# Nanobody design review: a Microcella septum formation-related domain

The site on this target, a septum formation-related domain-containing protein from Microcella, poses a problem of mixed chemistry. Its helices, strands and loops place charged and polar groups beside aromatic and aliphatic ones. A binder has to fit this uneven surface while compensating any polar group that it takes out of water.

Target sequence: MPSDAPVRDDEGQIVEPNEQTDAFALEVGDCLDDATAEGAVTTVPTVPCAEPHDSEVYAAFTLNESAYPGERGLQGKAQVLCLPAFEEFVGEPYLDSRLDFAFYYPTEASWAAGDREVLCVAFDPEGPVSGSLRGVTD

The binder is a nanobody (VHH) of 113 residues.

Starting sequence: DVQLVESGGGLVQPGGSLRLSCAASESISTFYSMAWYRQGPGEQRELVAVILFFDLTIYADSVKGRFTISRDNAKNMVYLLMSNLRPEDTAVYYCNRYNGEPWGQGTQVTVSS

Every structure and binding outcome here comes from a prediction of the interface, not from measurement. Residues are numbered sequentially along each chain, without an antibody numbering scheme. Mutations are always in the binder, and each variant is built on and compared with the baseline, the best design up to that point.

## Y59L+N99K

Y59L in CDR2 and N99K in CDR3 together leave computed binding about the same. The pair trades an aromatic ring for a branched hydrocarbon and a neutral amide for a positive charge. Neither the starting design nor this variant is placed reliably on the target, so there are no contacts to compare. The starting design remains the baseline.

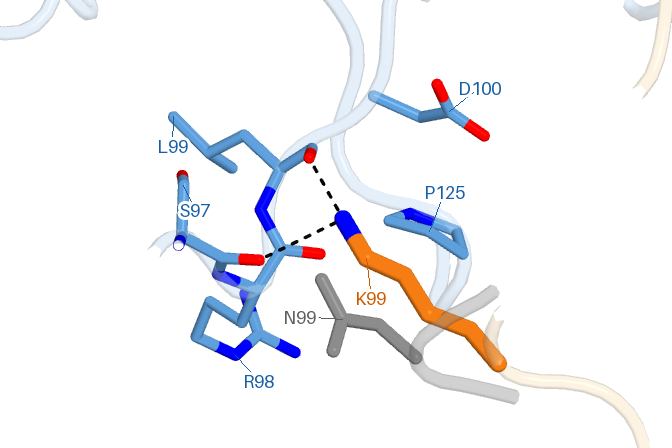
N99K is shown with target residues S97, R98, L99, D100 and P125; in the close-ups, the old side chain is gray, the new one orange and the target's residues blue. In every panel, a dashed line is a polar contact in that particular model; the discussion ignores those that don't recur across predictions.

## S33P+Y59R

With S33P in CDR1 and Y59R in CDR2, the modelled interaction gets weaker. Proline removes a hydroxyl and a backbone hydrogen-bond donor, while arginine adds a long, charged side chain. Either could be costly, but the binding geometry is too uncertain to say which. Both mutations are dropped.

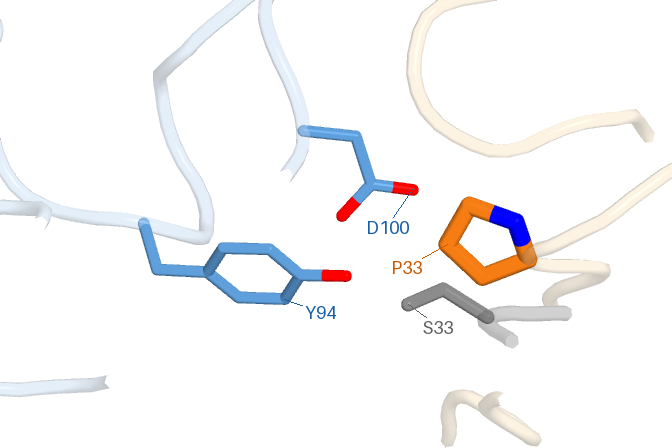
S33P is shown with target residues Y94 and D100.

## Y32N+Y98E

The variant carrying Y32N in CDR1 and Y98E in CDR3 underperforms in silico. It gives up aromatic rings in both loops and adds negative charge against a target that is acidic overall. Repulsion is a possible cause, though no dependable model of the complex supports that inference. The baseline is unchanged.

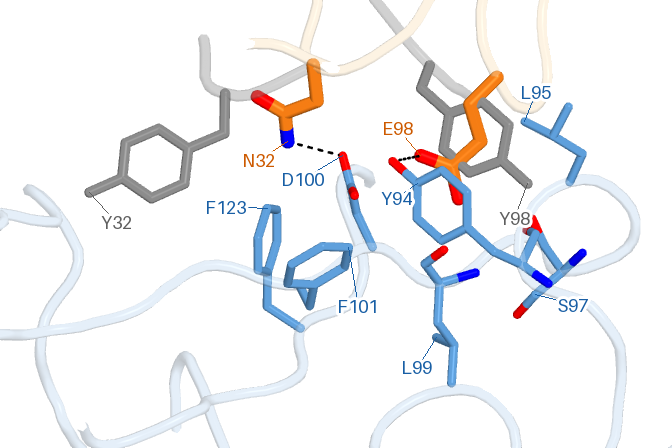
Y98E and Y32N appear with target residues Y94, L95, S97, L99, D100, F101 and F123.

## S33L

Computed binding goes down with S33L alone. This CDR1 position may prefer a small polar residue to a larger hydrophobic one, which would also fit the earlier proline variant. The binder's placement is unresolved before and after, so contacts cannot confirm this. Serine stays.

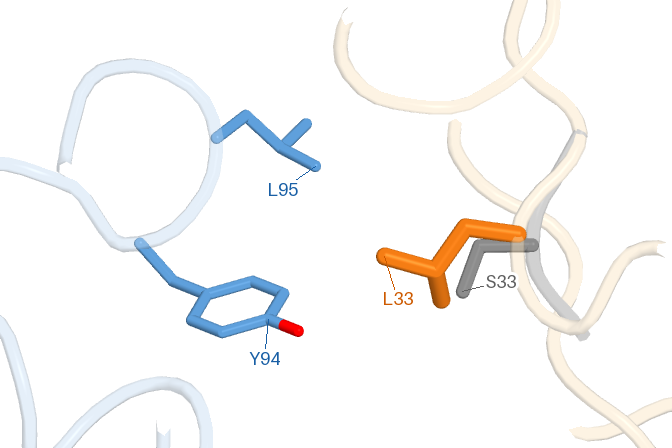
S33L is shown with target residues Y94 and L95, with the old binder laid onto the new pose.

## Y32W+S33D

The CDR1 pair Y32W+S33D is disfavored by the calculation. It enlarges the aromatic ring and puts a carboxylate next to it, again without a trustworthy pose. This is another loss involving replacement of binder S33, although the tryptophan could equally be responsible. Neither mutation is kept.

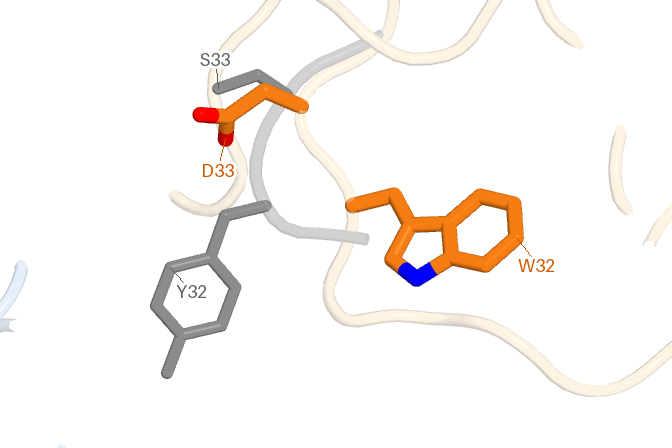
Y32W and S33D are shown with the old binder laid onto the new pose and no target residue close enough to draw.

## Y32Q

Y32Q makes little difference to the modelled interaction. Glutamine can form hydrogen bonds but lacks tyrosine's ring. Since neither design has a well-defined interface, the result says little about what this CDR1 position needs in a settled complex. The starting design is still the baseline.

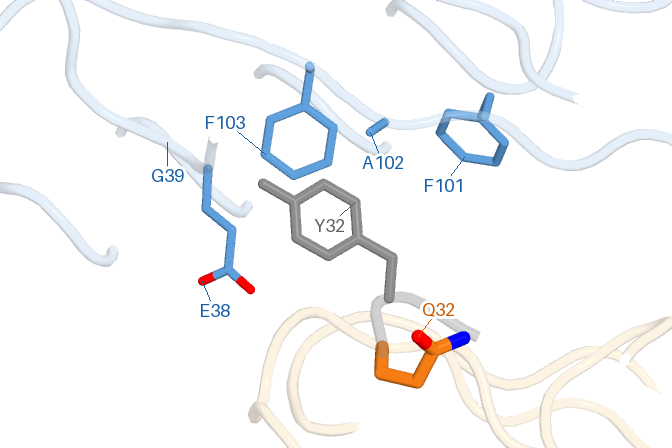
Y32Q appears with target residues E38, G39, F101, A102 and F103.

## F53I+F54M

In silico, F53I+F54M in CDR2 performs about as well as the baseline. The original phenylalanines have no reliable contacts, but their aliphatic replacements can be located against a target helix. Binder M54 rests on target R72, Q75 and G76, and the backbones of both new residues hydrogen-bond to target Q79.

A describable interface therefore does not guarantee better computed binding. The pair is not carried forward.

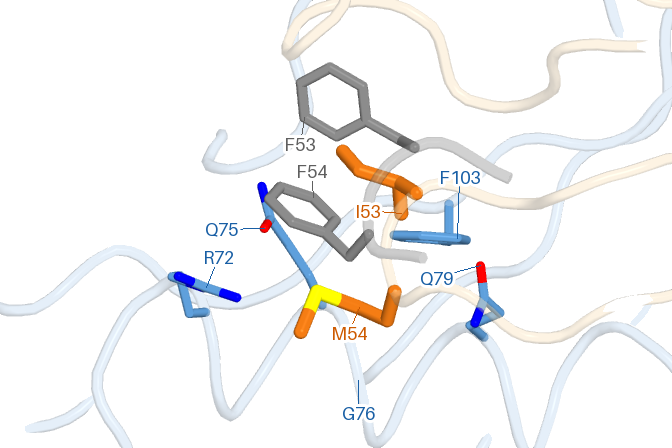
F54M and F53I are shown with target residues R72, Q75, G76, Q79 and F103.

## F54V+Y98K

With F54V in CDR2 and Y98K in CDR3, computed binding goes up by a large margin. Where the baseline has no settled pose, binder V54 now fits against target R72, Q75 and G76, with a hydrogen bond from its backbone to target Q79. Binder K98 lies against target Y94 and D100 and hydrogen-bonds to the backbone of target Y94, S97 and L99.

Lysine's flexible chain can deliver an ammonium group to backbone carbonyls, and the nearby acidic D100 of the target probably suits that charge. Compact valine plausibly fits the helix surface around the target's glycine. The mutations arrive together, so neither can take sole credit. Both enter the baseline.

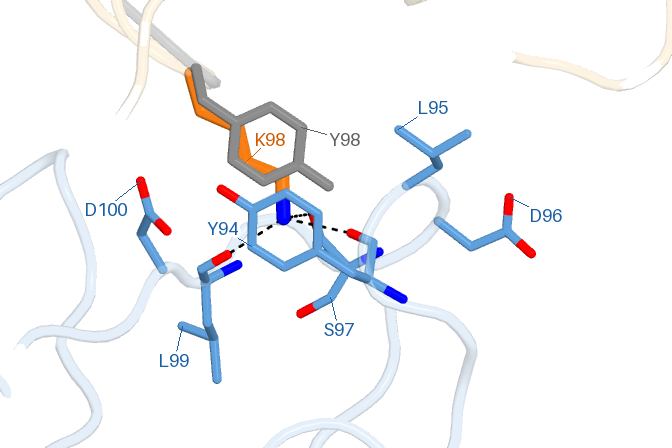
Y98K is shown with target residues Y94, L95, D96, S97, L99 and D100.

## F53L+L56I

The CDR2 variant F53L+L56I outperforms the baseline in silico. Binder L53 keeps the phenylalanine's contacts with target Q75 and F103 and its backbone hydrogen bond to target Q79, and adds a backbone hydrogen bond to target R72. Binder I56 leans on target Q79 much as leucine does. Over in CDR1, binder Y32 gains a hydrogen bond to the backbone of target F103.

A smaller residue at 53 may let both loops settle more closely, but its effect is not separated from that of L56I. Both mutations are carried forward.

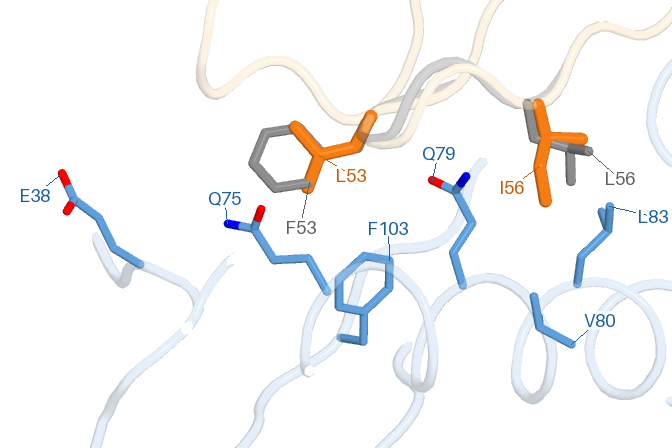
F53L and L56I appear with target residues E38, Q75, Q79, V80, L83 and F103.

## D55Q+K98V

D55Q in CDR2 combined with K98V in CDR3 makes the modelled interaction much weaker. The binder no longer has a dependable position on the target. In the baseline, binder D55 only grazes target R72 and Q79, whereas binder K98 bonds to the backbone of target Y94, S97 and L99.

A valine side chain cannot make those hydrogen bonds, so losing the lysine is the likelier cause. Removing a negative charge near target R72 may also contribute. The baseline keeps D55 and K98.

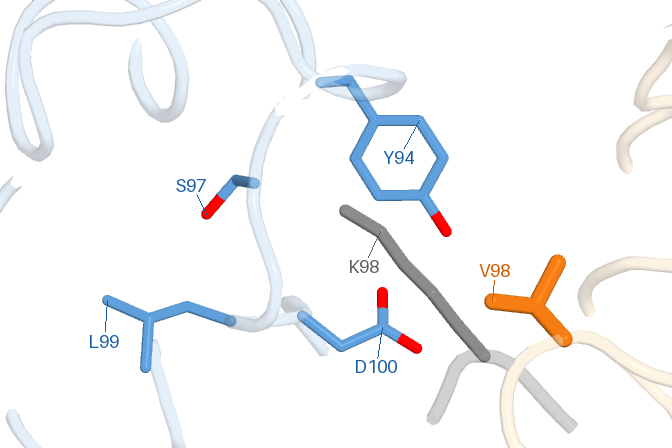
K98V is shown with target residues Y94, S97, L99 and D100.

## Y32S+Y59Q

Y32S+Y59Q is disfavored by the calculation. Binder Y32 lies against target A102 and F103 and hydrogen-bonds to the latter's backbone, while serine only brushes target D100, F101 and F123. Binder position 59 stays in marginal contact with target L95. Elsewhere, binder V54 exchanges its backbone hydrogen bond to target Q79 for simple packing.

The contacts point toward lost coverage of the target strand by CDR1, although Y59Q cannot be excluded. The variant is set aside.

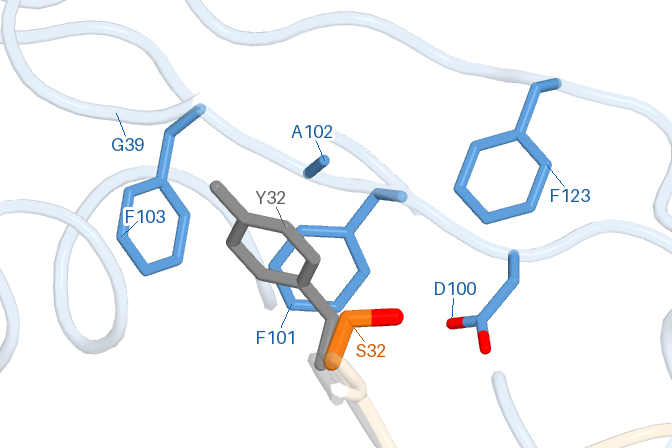
Y32S appears with target residues G39, D100, F101, A102, F103 and F123.

## Y32F+Y59L

With Y32F+Y59L, computed binding holds roughly steady. Binder F32 preserves the contact with target A102 and F103 but loses the hydrogen bond. Binder L59, like the tyrosine it replaces, hardly reaches target L95.

Set beside the serine variant, this suggests that the ring at 32 matters more than its hydroxyl in this pose. The earlier tolerance of glutamine comes from a design with no settled interface to lose. The baseline retains both tyrosines.

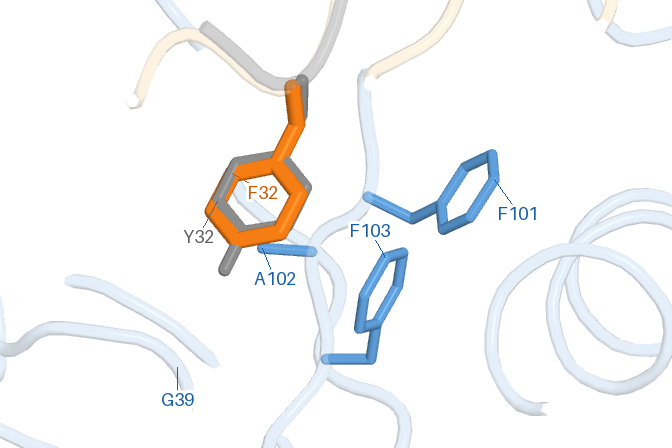
Y32F is shown with target residues G39, F101, A102 and F103.

## V54M

The single CDR2 mutation V54M underperforms in silico. Methionine keeps valine's contacts with target R72, Q75 and G76 and the backbone hydrogen bond to target Q79, and it also presses against Q79. However, binder L53 loses its own backbone hydrogen bond to that glutamine, and binder I58 loses contact with target L83.

The longer side chain probably shifts the surrounding loop, gaining local contact at its neighbors' expense. That reading is compatible with the lack of improvement from F53I+F54M. Valine stays.

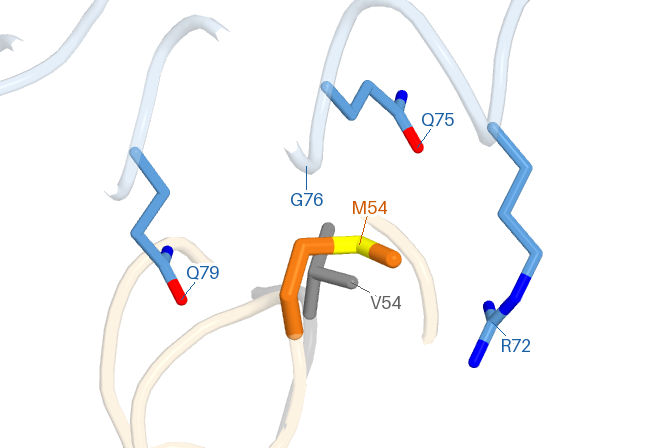
V54M appears with target residues R72, Q75, G76 and Q79.

## I56T

I56T in CDR2 makes the modelled interaction stronger. Isoleucine offers target Q79 only nonpolar contact, whereas threonine forms a hydrogen bond with it. Binder V54 also gains packing against target Q79, while binder I58 parts from target L83.

Threonine retains a beta-branched shape and adds a hydroxyl, which likely makes it a better partner for the glutamine's amide. The target L83 contact disappears both here and with V54M, so its loss alone does not decide the outcome. T56 joins the baseline.

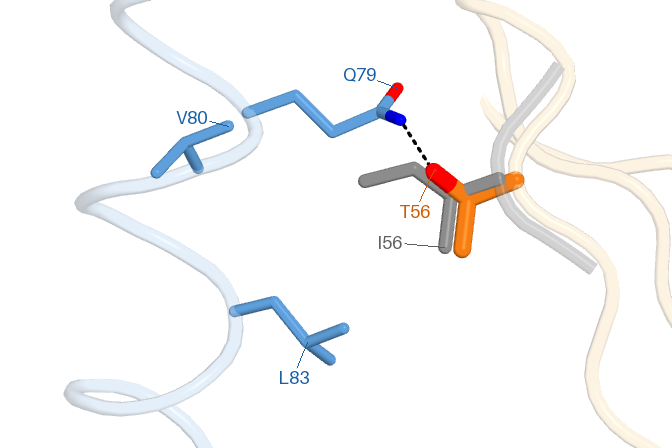
I56T is shown with target residues Q79, V80 and L83.

## N99Q+G100L

With N99Q+G100L in CDR3, computed binding goes down. Binder N99 hydrogen-bonds to the backbone of target R98 and sits against target R98 and P125; glutamine keeps only the packing with R98. Binder L100 makes fuller contact with target P125 than glycine does.

The longer amide may overshoot its backbone partner, and replacing glycine may restrict the loop's shape. Whichever matters more, the added nonpolar contact does not appear to compensate. Neither mutation is kept.

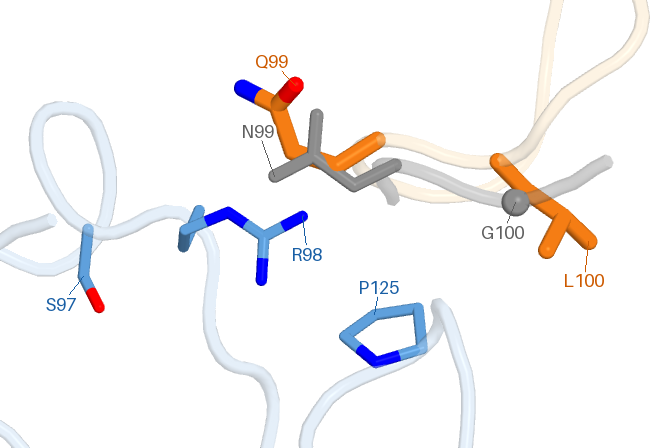
N99Q and G100L appear with target residues S97, R98 and P125.

## Final design: F53L+F54V+L56T+Y98K

The best design is the baseline established by I56T, and its computed binding is far stronger than that of the start. It carries F53L+F54V+L56T+Y98K, with position 56 reaching threonine by way of isoleucine.

Final sequence: DVQLVESGGGLVQPGGSLRLSCAASESISTFYSMAWYRQGPGEQRELVAVILLVDTTIYADSVKGRFTISRDNAKNMVYLLMSNLRPEDTAVYYCNRKNGEPWGQGTQVTVSS

Its interface is predicted with confidence. CDR2 follows the target helix from R72 to Q79, CDR1 meets the target strand from D100 to F103, and CDR3 engages the target backbone between Y94 and L99. Binder L47, V50, L52 and I58 collectively cover target Y94 and L95. Binder S33 hydrogen-bonds to target D100, and binder D55 forms a salt bridge with target R72.

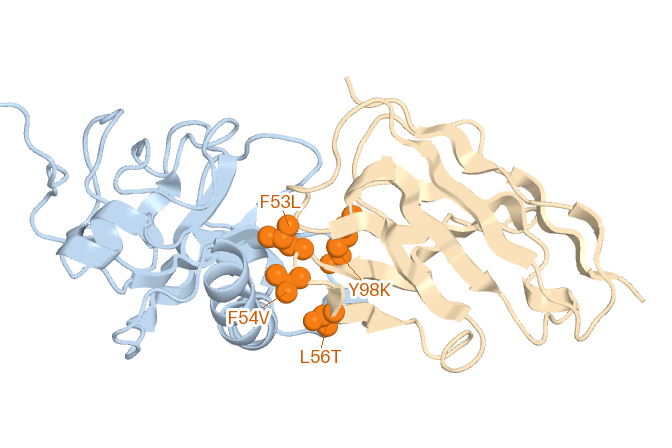
The whole final complex is shown with the target in pale blue, the binder in pale orange and the side chains that differ from the start as orange spheres.

## What this target wants from a binder

Along the target helix, the predictions favor modest aliphatic side chains and hydrogen-bond partners for target Q79. In the binder, that means leucine at 53 and valine at 54, both bonding through their backbones, and threonine at 56. Single mutations support valine over methionine at 54 and threonine over isoleucine at 56.

In CDR3, they favor lysine at 98 and asparagine at 99, whose side chains bond to the target backbone, followed by glycine at 100. This evidence comes from paired mutations. In CDR1, they favor an aromatic ring at 32, either tyrosine or phenylalanine, and a small polar serine at 33. Binder position 59 appears peripheral.

The hydrophobic cover over target Y94 and L95 is part of the predicted interface but is untested by mutation. The possible repulsion between binder framework R71 and target R72 is also untested.

The calculations argue against lengthening binder residue 54, replacing S33, shrinking residue 32 to serine, or giving up the CDR3 hydrogen bonds for extra hydrophobic surface. Overall, they favor a close fit with well-placed polar groups over added bulk.